Client: The target is a DUF2267 domain-containing protein from Rhodococcus, possibly just one domain of it: MSAMSLSARVQKLFDAANSAGRTDTAESVAAAVGAALSRTLSRADIQALLDGADTPDNEVLTAVAAHFEAPASYLTGTPEEQADYDAQLDFYFSLTTSQLSTIALRARNANMPSAAVNALTNLINETHEKYGDPNGQDS

The starting nanobody, numbered sequentially along its chain: QVQLVESGGGLVQSGDSLRLSCTASGRTIGYDLIGWYRQAPGKRRELVADIIGKDTTNYADSVKGRFTISRDNTKDTVYLQMNSLKPEDTAVYYCNALHPLRGENYWGKGTQVTVSS

Structure prediction before any mutation:
Amino acid sequence: MSAMSLSARVQKLFDAANSAGRTDTAESVAAAVGAALSRTLSRADIQALLDGADTPDNEVLTAVAAHFEAPASYLTGTPEEQADYDAQLDFYFSLTTSQLSTIALRARNANMPSAAVNALTNLINETHEKYGDPNGQDS
Amino acid sequence: QVQLVESGGGLVQSGDSLRLSCTASGRTIGYDLIGWYRQAPGKRRELVADIIGKDTTNYADSVKGRFTISRDNTKDTVYLQMNSLKPEDTAVYYCNALHPLRGENYWGKGTQVTVSS
Repeated sequence: MSAMSLSARVQKLFDAANSAGRTDTAESVAAAVGAALSRTLSRADIQALLDGADTPDNEVLTAVAAHFEAPASYLTGTPEEQADYDAQLDFYFSLTTSQLSTIALRARNANMPSAAVNALTNLINETHEKYGDPNGQDS
Repeated sequence: QVQLVESGGGLVQSGDSLRLSCTASGRTIGYDLIGWYRQAPGKRRELVADIIGKDTTNYADSVKGRFTISRDNTKDTVYLQMNSLKPEDTAVYYCNALHPLRGENYWGKGTQVTVSS
């Protein structure tokens, strides 16, 4: 199992929010997390997390995860605890880049037979693994 | 729980425009696949348009070029701008929010659009 660094996981949360049309920045996240915790946080604190230069405490990491609607274990847990959510984010990215992916979701929502939905979902996942795998499966 | 509230329906004449709104409460819907569906009497409910992410949209062929779906995440609201309306567009229009990962699926109560000739 290939482990992503904490900073890479945090960057992936920023990327997913941007794909959803949000405009999160290190500054805005620091402000939101600081307000949620009644603590002073600065842009530099979040930037250091993104750079891999410093790791804040688990209270801050939990609030960062919550800001992005992710489970705390994605930032505070082990690679095994993180793998399911990591795959979910990859699936989300495929939905924002492919009409085929949204076709599968619409089919599920319209009560298409489960076998057809499963076949479309499997095709989408196989396509994503080939194109989204940074470790070099041939596309 | 998510609640979806549609508004903006009404009675209009052929060629008019309407703008439907769907506003969510209970949780944010930024990640959801949001769709507008419609159902005319005696017909199956059909997808009109949907949006996921920033700008990934799909439209039914019958509305392409006339309808535009858009979103405002600061208000948890999705819009359907309906231009050049035809009597064939008469239906109850429903908003749907489908969370792509958790499978949560919510529908609004619908808003009537009636287009007279």

Where does it sit?

Consultant: CDR1 meets the target's Ala16, Ala17, Ala20, Glu69 and Tyr92. CDR2 reaches from Ser19 to Thr96 and Arg106, and CDR3 covers Gln88, Phe91, Leu95, Leu105 and Asn109. Every structure and binding effect here is inferred by computation, not observed.

Client: Would asparagine in place of the binder's Tyr31 be expected to raise or lower binding?

Consultant: Lower it, most likely. This CDR1 ring spans the target's three alanines, Glu69 and Tyr92. Asparagine leaves no reliable pose, probably because a small polar group cannot cover that largely nonpolar patch.

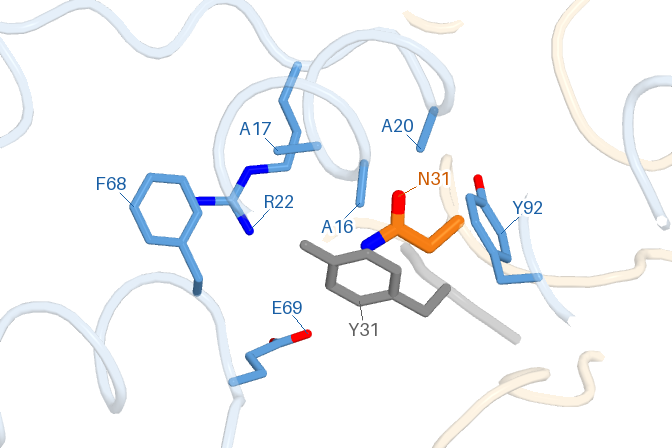
Asparagine in place of Tyr31 near the target's Ala16, Glu69 and Tyr92, with old side chains gray, new ones orange and target residues blue. Here and below, any dashes link polar atoms that lie close in one sampled model; the text goes by what most predictions agree on, which may be fewer bonds.

Client: Before I order serine in place of Leu98, in CDR3, does it hurt predicted binding?

Consultant: No, it is predicted to be essentially neutral. Leucine rests against the target's Leu105 and Asn109. Serine still touches the first and hydrogen-bonds to the second, so bulk seems optional here. The incumbent stays.

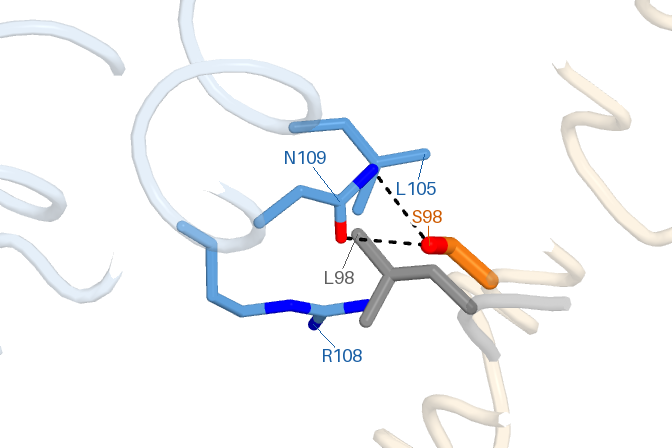
Serine in place of Leu98, beside the target's Leu105, Arg108 and Asn109.

Client: True or false: leucine in place of Gly103 would cost some modelled binding.

Consultant: True, a loss is predicted, and the pose becomes uncertain. This CDR3 glycine has no lasting target contact, so contacts don't explain it. Perhaps the loop needs its flexibility.

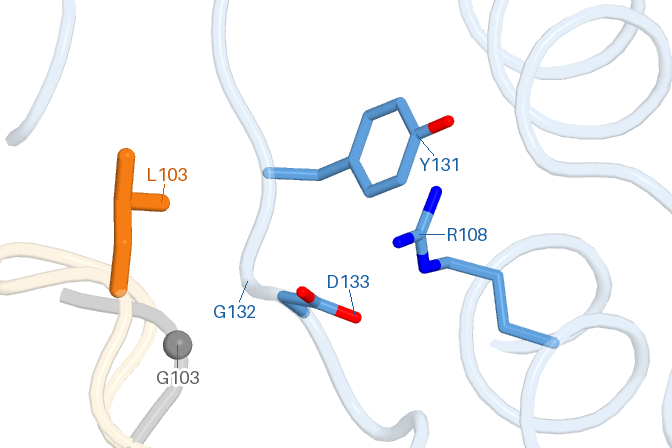
Leucine in place of Gly103, near the target's Arg108, Tyr131 and Asp133.

Client: With proline in place of Gly30 and asparagines in place of Lys54 and Thr56, is it expected to bind worse?

Consultant: Yes, worse by prediction, with no dependable pose. Gly30 only grazes the target. In CDR2, Lys54 pairs backbones with the target's Ser19, and Thr56 hydrogen-bonds to the backbone of its Thr96. Any of the three substitutions could be responsible.

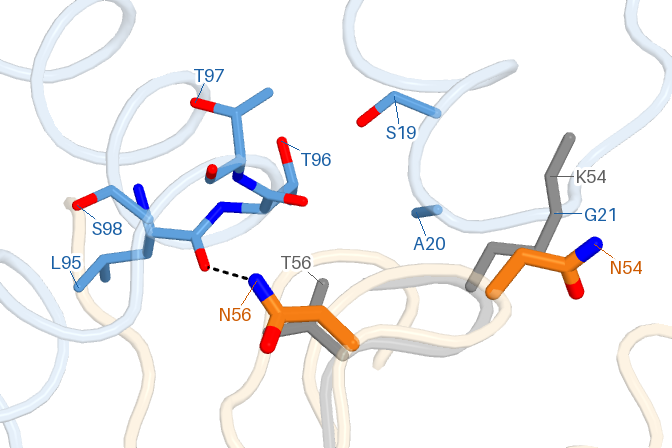
Asparagines in place of Thr56 and Lys54, near the target's Ser19, Gly21 and Thr96.

Client: Would phenylalanine in place of Gly30, valine in place of Lys54 and glutamate in place of Leu98 be predicted to raise or lower binding?

Consultant: Lower it, most likely. The model finds no convincing placement. Phenylalanine may crowd the space by the target's Ala20, or valine may disturb the backbone pairing with Ser19, but this round isolates neither those nor the glutamate.

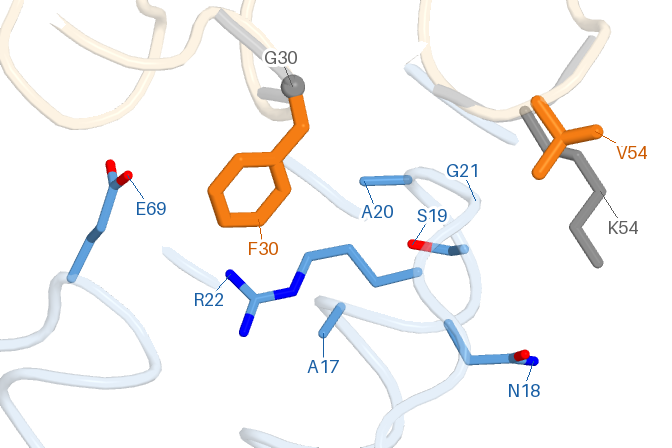
Valine in place of Lys54 and phenylalanine in place of Gly30, near the target's Ser19, Ala20 and Arg22.

Client: Before I order tryptophan in place of Tyr31, is it expected to hurt?

Consultant: No, it computes as about neutral, so the incumbent stands. Tryptophan keeps the target's Ala16 and Tyr92, gives up Ala17 and Ala20, reaches Leu89 and hydrogen-bonds to Glu69. Another large ring with a polar group can apparently do the job.

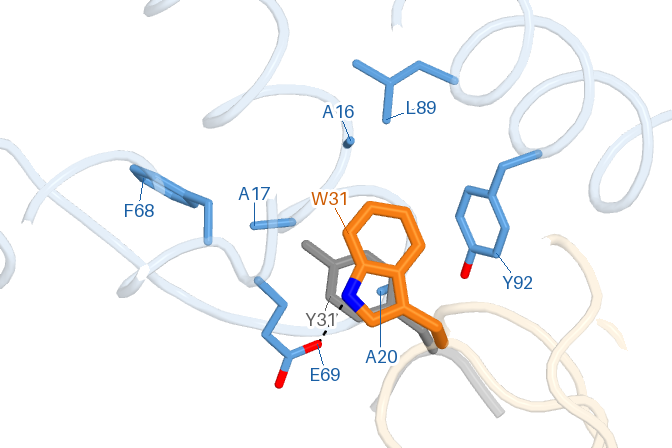
Tryptophan in place of Tyr31, among the target's Ala16, Glu69, Leu89 and Tyr92.

Client: True or false: aspartate in place of Leu98 is expected to cost binding.

Consultant: False; it gains predicted binding and becomes the incumbent. Leucine's contacts with the target's Leu105 and Asn109 give way to a salt bridge with Arg108, plausibly the source of the gain. The binder's Leu101 also picks up Tyr92, and its Trp107 meets Asn109.

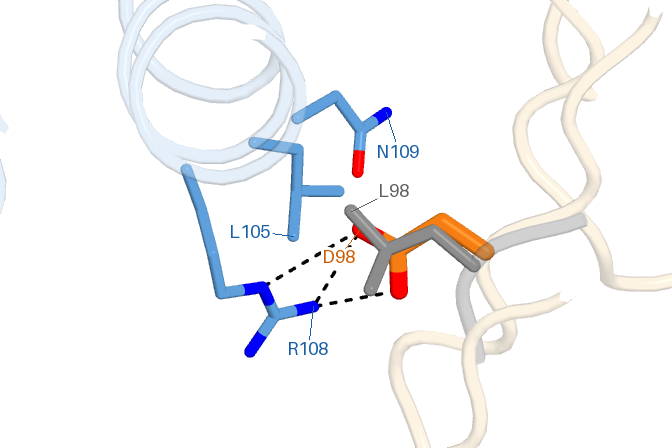
Aspartate in place of Leu98, beside the target's Leu105, Arg108 and Asn109.

Client: With aspartate in place of Gly30, phenylalanine in place of Tyr31 and proline in place of Gly53, is it expected to bind worse?

Consultant: Yes, the prediction is worse. Aspartate forms a salt bridge with the target's Arg22 but sits near the like-charged Glu69. Phenylalanine loses Ala16. Proline presses against Ala20, Tyr92 and Thr96, while neighboring Lys54 loses its backbone bond to Ser19. The new contacts apparently fail to compensate.

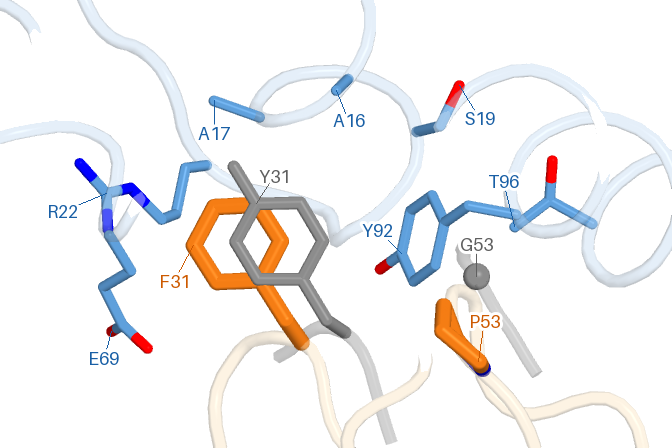
Phenylalanine in place of Tyr31 and proline in place of Gly53, near the target's Ala16, Ser19 and Tyr92.

Client: Would valine in place of Tyr31, tryptophan in place of Asp98 and isoleucine in place of the binder's Asn105 be expected to raise or lower binding?

Consultant: Lower it sharply, most likely, leaving no credible pose. The CDR1 ring goes, along with the side chains that bridge to the target's Arg108 and hydrogen-bond to Asn109. The blame cannot be divided.

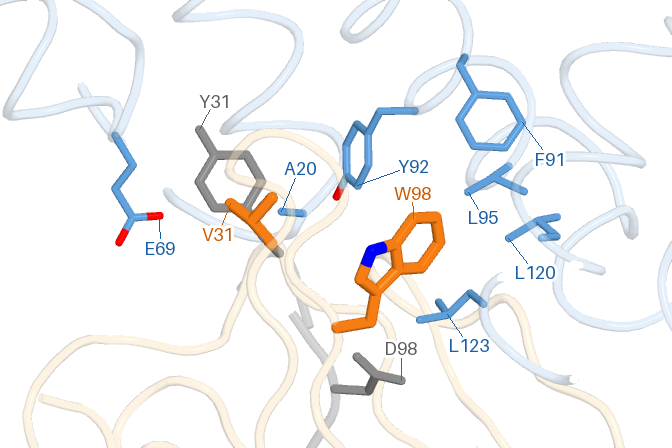
Valine in place of Tyr31 and tryptophan in place of Asp98, with the target's Glu69, Tyr92 and Leu95.

Client: Before I order tyrosine in place of Asn96, glutamine in place of Asp98 and glutamate in place of Pro100, are they expected to hurt?

Consultant: Yes, predicted binding suffers badly, and the pose is unresolved. In the incumbent, Asn96 hydrogen-bonds to the target's Asn109, Asp98 pairs with Arg108, and Pro100 lies against Tyr92 and Leu95. Putting a charge on that nonpolar surface is one possible cause.

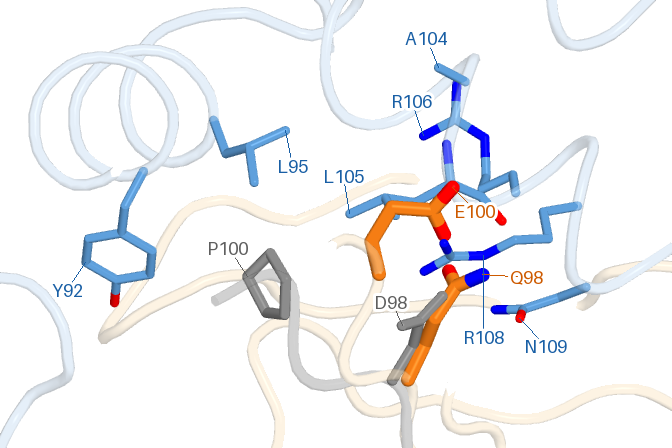
Glutamate in place of Pro100 and glutamine in place of Asp98, overlaid on the earlier pose near the target's Tyr92, Leu95 and Arg108.

Client: True or false: lysine in place of Gly53, histidine in place of Thr56 and glutamate in place of Asn96 would cost computed binding.

Consultant: False; predicted binding rises, and all three carry forward. Lysine and histidine both lean on the target's Thr96, and histidine preserves the bond to its backbone. Glutamate merely brushes Asn109, and Lys54 loses its bond to Ser19. Fuller CDR2 packing may outweigh those losses.

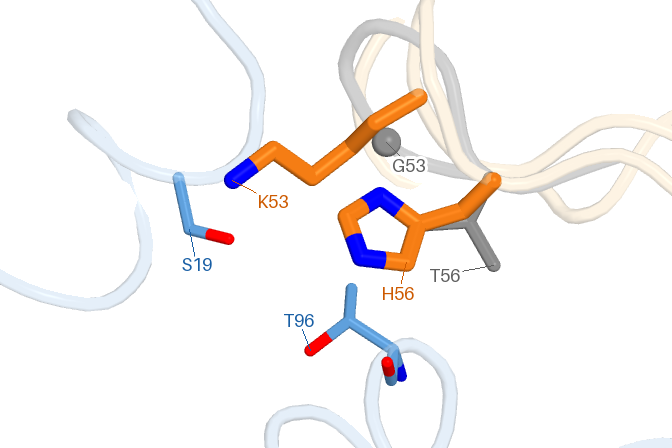
Lysine in place of Gly53 and histidine in place of Thr56 near the target's Ser19 and Thr96, with the old binder overlaid on the new pose.

Client: With glutamate in place of Asp55, phenylalanine in place of Pro100 and arginine in place of Leu101, is it expected to bind worse?

Consultant: No, better by prediction, giving a new incumbent with a shifted pose. Glutamate hardly reaches the target. Phenylalanine leaves proline's Phe91, Leu95 and Leu105 contacts for the target's Tyr85, Gln88 and Leu89, keeping Tyr92. Arginine retains leucine's Tyr85 and Gln88 contacts, and both new CDR3 residues bond to Arg108 through their backbones. Lys53 now hydrogen-bonds to the target's backbone, while His56 stops doing so. The gain belongs to the set.

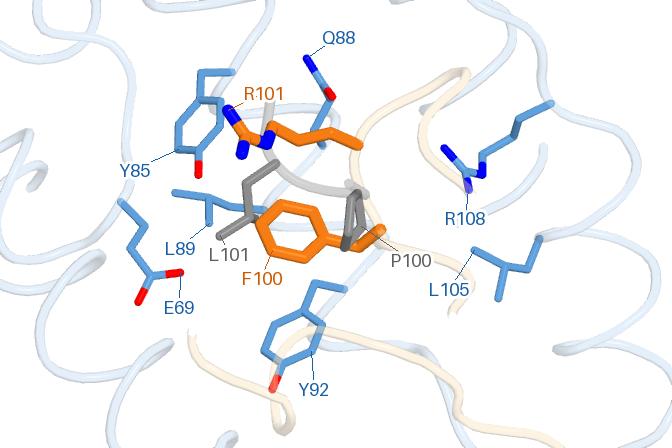
Phenylalanine in place of Pro100 and arginine in place of Leu101, near the target's Tyr85, Gln88, Tyr92 and Arg108.

Client: Would leucines in place of Lys53 and Asp98, with threonine in place of Phe100, be predicted to raise or lower binding?

Consultant: Lower it greatly, most likely; no trustworthy pose emerges. Leucine cannot reproduce lysine's bonds to the target's backbone at Tyr92, Phe93 and Leu95, or aspartate's salt bridge, now with Arg106. Threonine also offers far less surface than phenylalanine. Any could contribute.

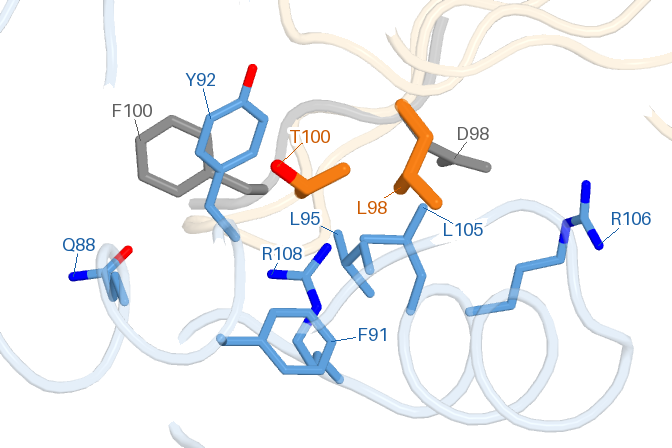
Threonine in place of Phe100 and leucine in place of Asp98, overlaid on the earlier pose near the target's Tyr92, Leu105 and Arg106.

Client: Before I order leucine in place of Gly30, phenylalanine in place of Tyr31 and asparagine in place of Glu55, are they predicted to hurt?

Consultant: Yes, modelled binding suffers heavily, and the pose moves. Leucine touches the target's Ala20 and Arg22, but glycine's backbone bond to Tyr92 goes, as does Thr28's bond to Glu69. Neither phenylalanine nor asparagine holds a contact. Disrupted CDR1 seating seems the likeliest cause.

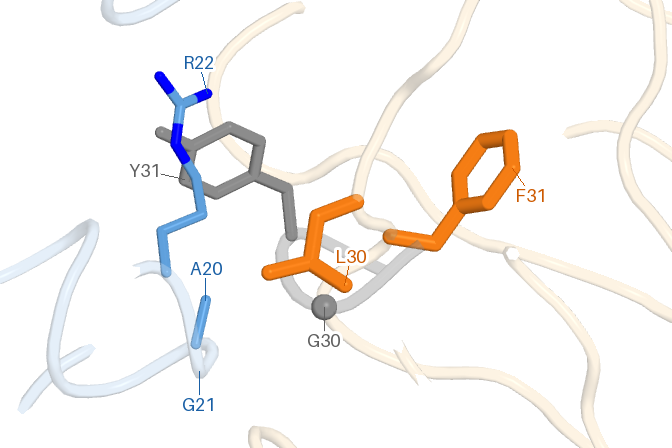
Phenylalanine in place of Tyr31 and leucine in place of Gly30 near the target's Ala20 and Arg22, with the old binder overlaid on the new pose.

Client: True or false: lysine in place of Arg27, threonine in place of Tyr31 and valine in place of Arg102 are expected to cost binding.

Consultant: True, a large loss is predicted. Position 27 stays peripheral, but threonine keeps only the target's Tyr92 from the ring's patch. Valine trades arginine's salt bridge with Asp84 and bonds to Gln88 and Met112 for contact with Ala110. Both losses may matter.

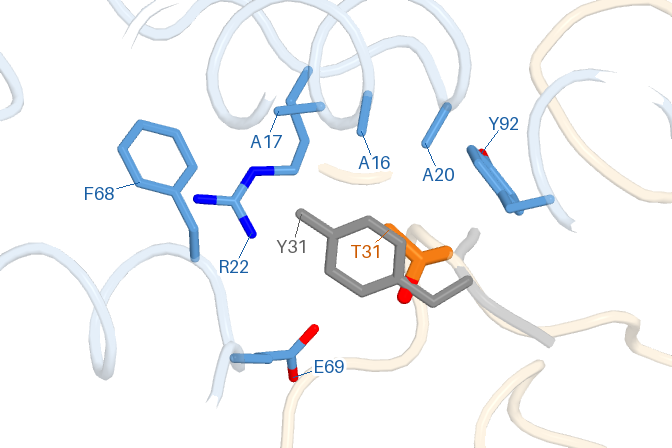
Threonine in place of Tyr31, near the target's Ala16, Glu69 and Tyr92.

Client: With serines in place of Thr28 and Asn58, and isoleucine in place of Asp98, is it expected to bind worse?

Consultant: No, better by prediction, and it becomes the incumbent. Ser28 keeps a hydrogen bond to the target's Glu69 but drops Arg22, and position 58 remains marginal. Isoleucine lies against Leu105 and Arg106, giving up aspartate's salt bridge. The contacts don't clearly explain the gain.

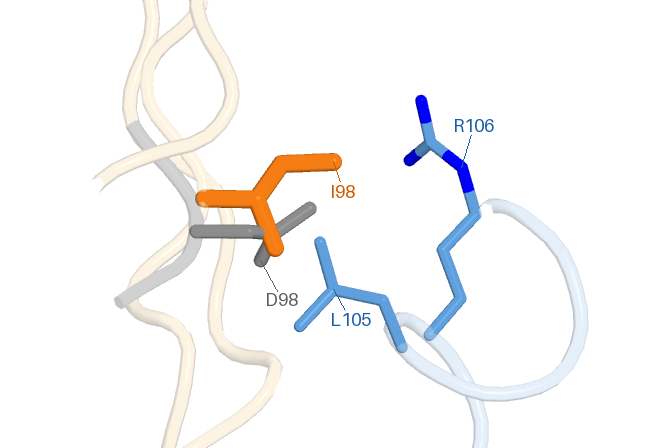
Isoleucine in place of Asp98, beside the target's Leu105 and Arg106.

Client: Which design comes out best overall?

Consultant: That one, with a confidently modelled interface and far better predicted binding than the start: QVQLVESGGGLVQSGDSLRLSCTASGRSIGYDLIGWYRQAPGKRRELVADIIKKEHTSYADSVKGRFTISRDNTKDTVYLQMNSLKPEDTAVYYCEAIHFRRGENYWGKGTQVTVSS

It carries Ser28, Lys53, Glu55, His56, Ser58, Glu96, Ile98, Phe100 and Arg101.

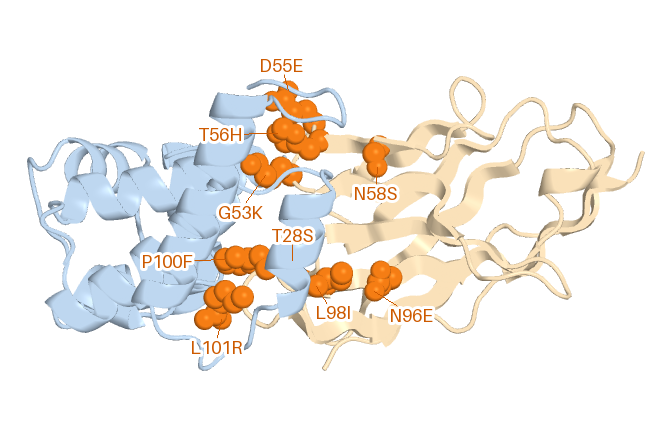
The final complex, with the target pale blue, the binder pale orange and side chains that differ from the start as orange spheres.

Client: So what does this target want?

Consultant: The predictions favor tyrosine or tryptophan at binder position 31, against the target's Ala16 and Tyr92, and a hydroxyl at 28 for Glu69. In CDR2, they favor designs with Lys53 bonding to the target's backbone at Phe93 and Leu95, Lys54 beside Ser19 and His56 against Thr96.

In CDR3, the favored design sets Phe100 against the target's Gln88 and Tyr92, and Arg101 against Tyr85. The target's arginines suit a nearby acid: first the binder's Asp98, finally its Glu96, paired with Arg106, while Ile98 covers Leu105. Apart from Asp98, these gains come in groups, so individual credit is uncertain.

The predictions argue against small side chains at binder position 31 and leucine at 103. Replacing Gly30, Lys54 or Arg102 also warrants caution, though those losses appear only alongside other substitutions.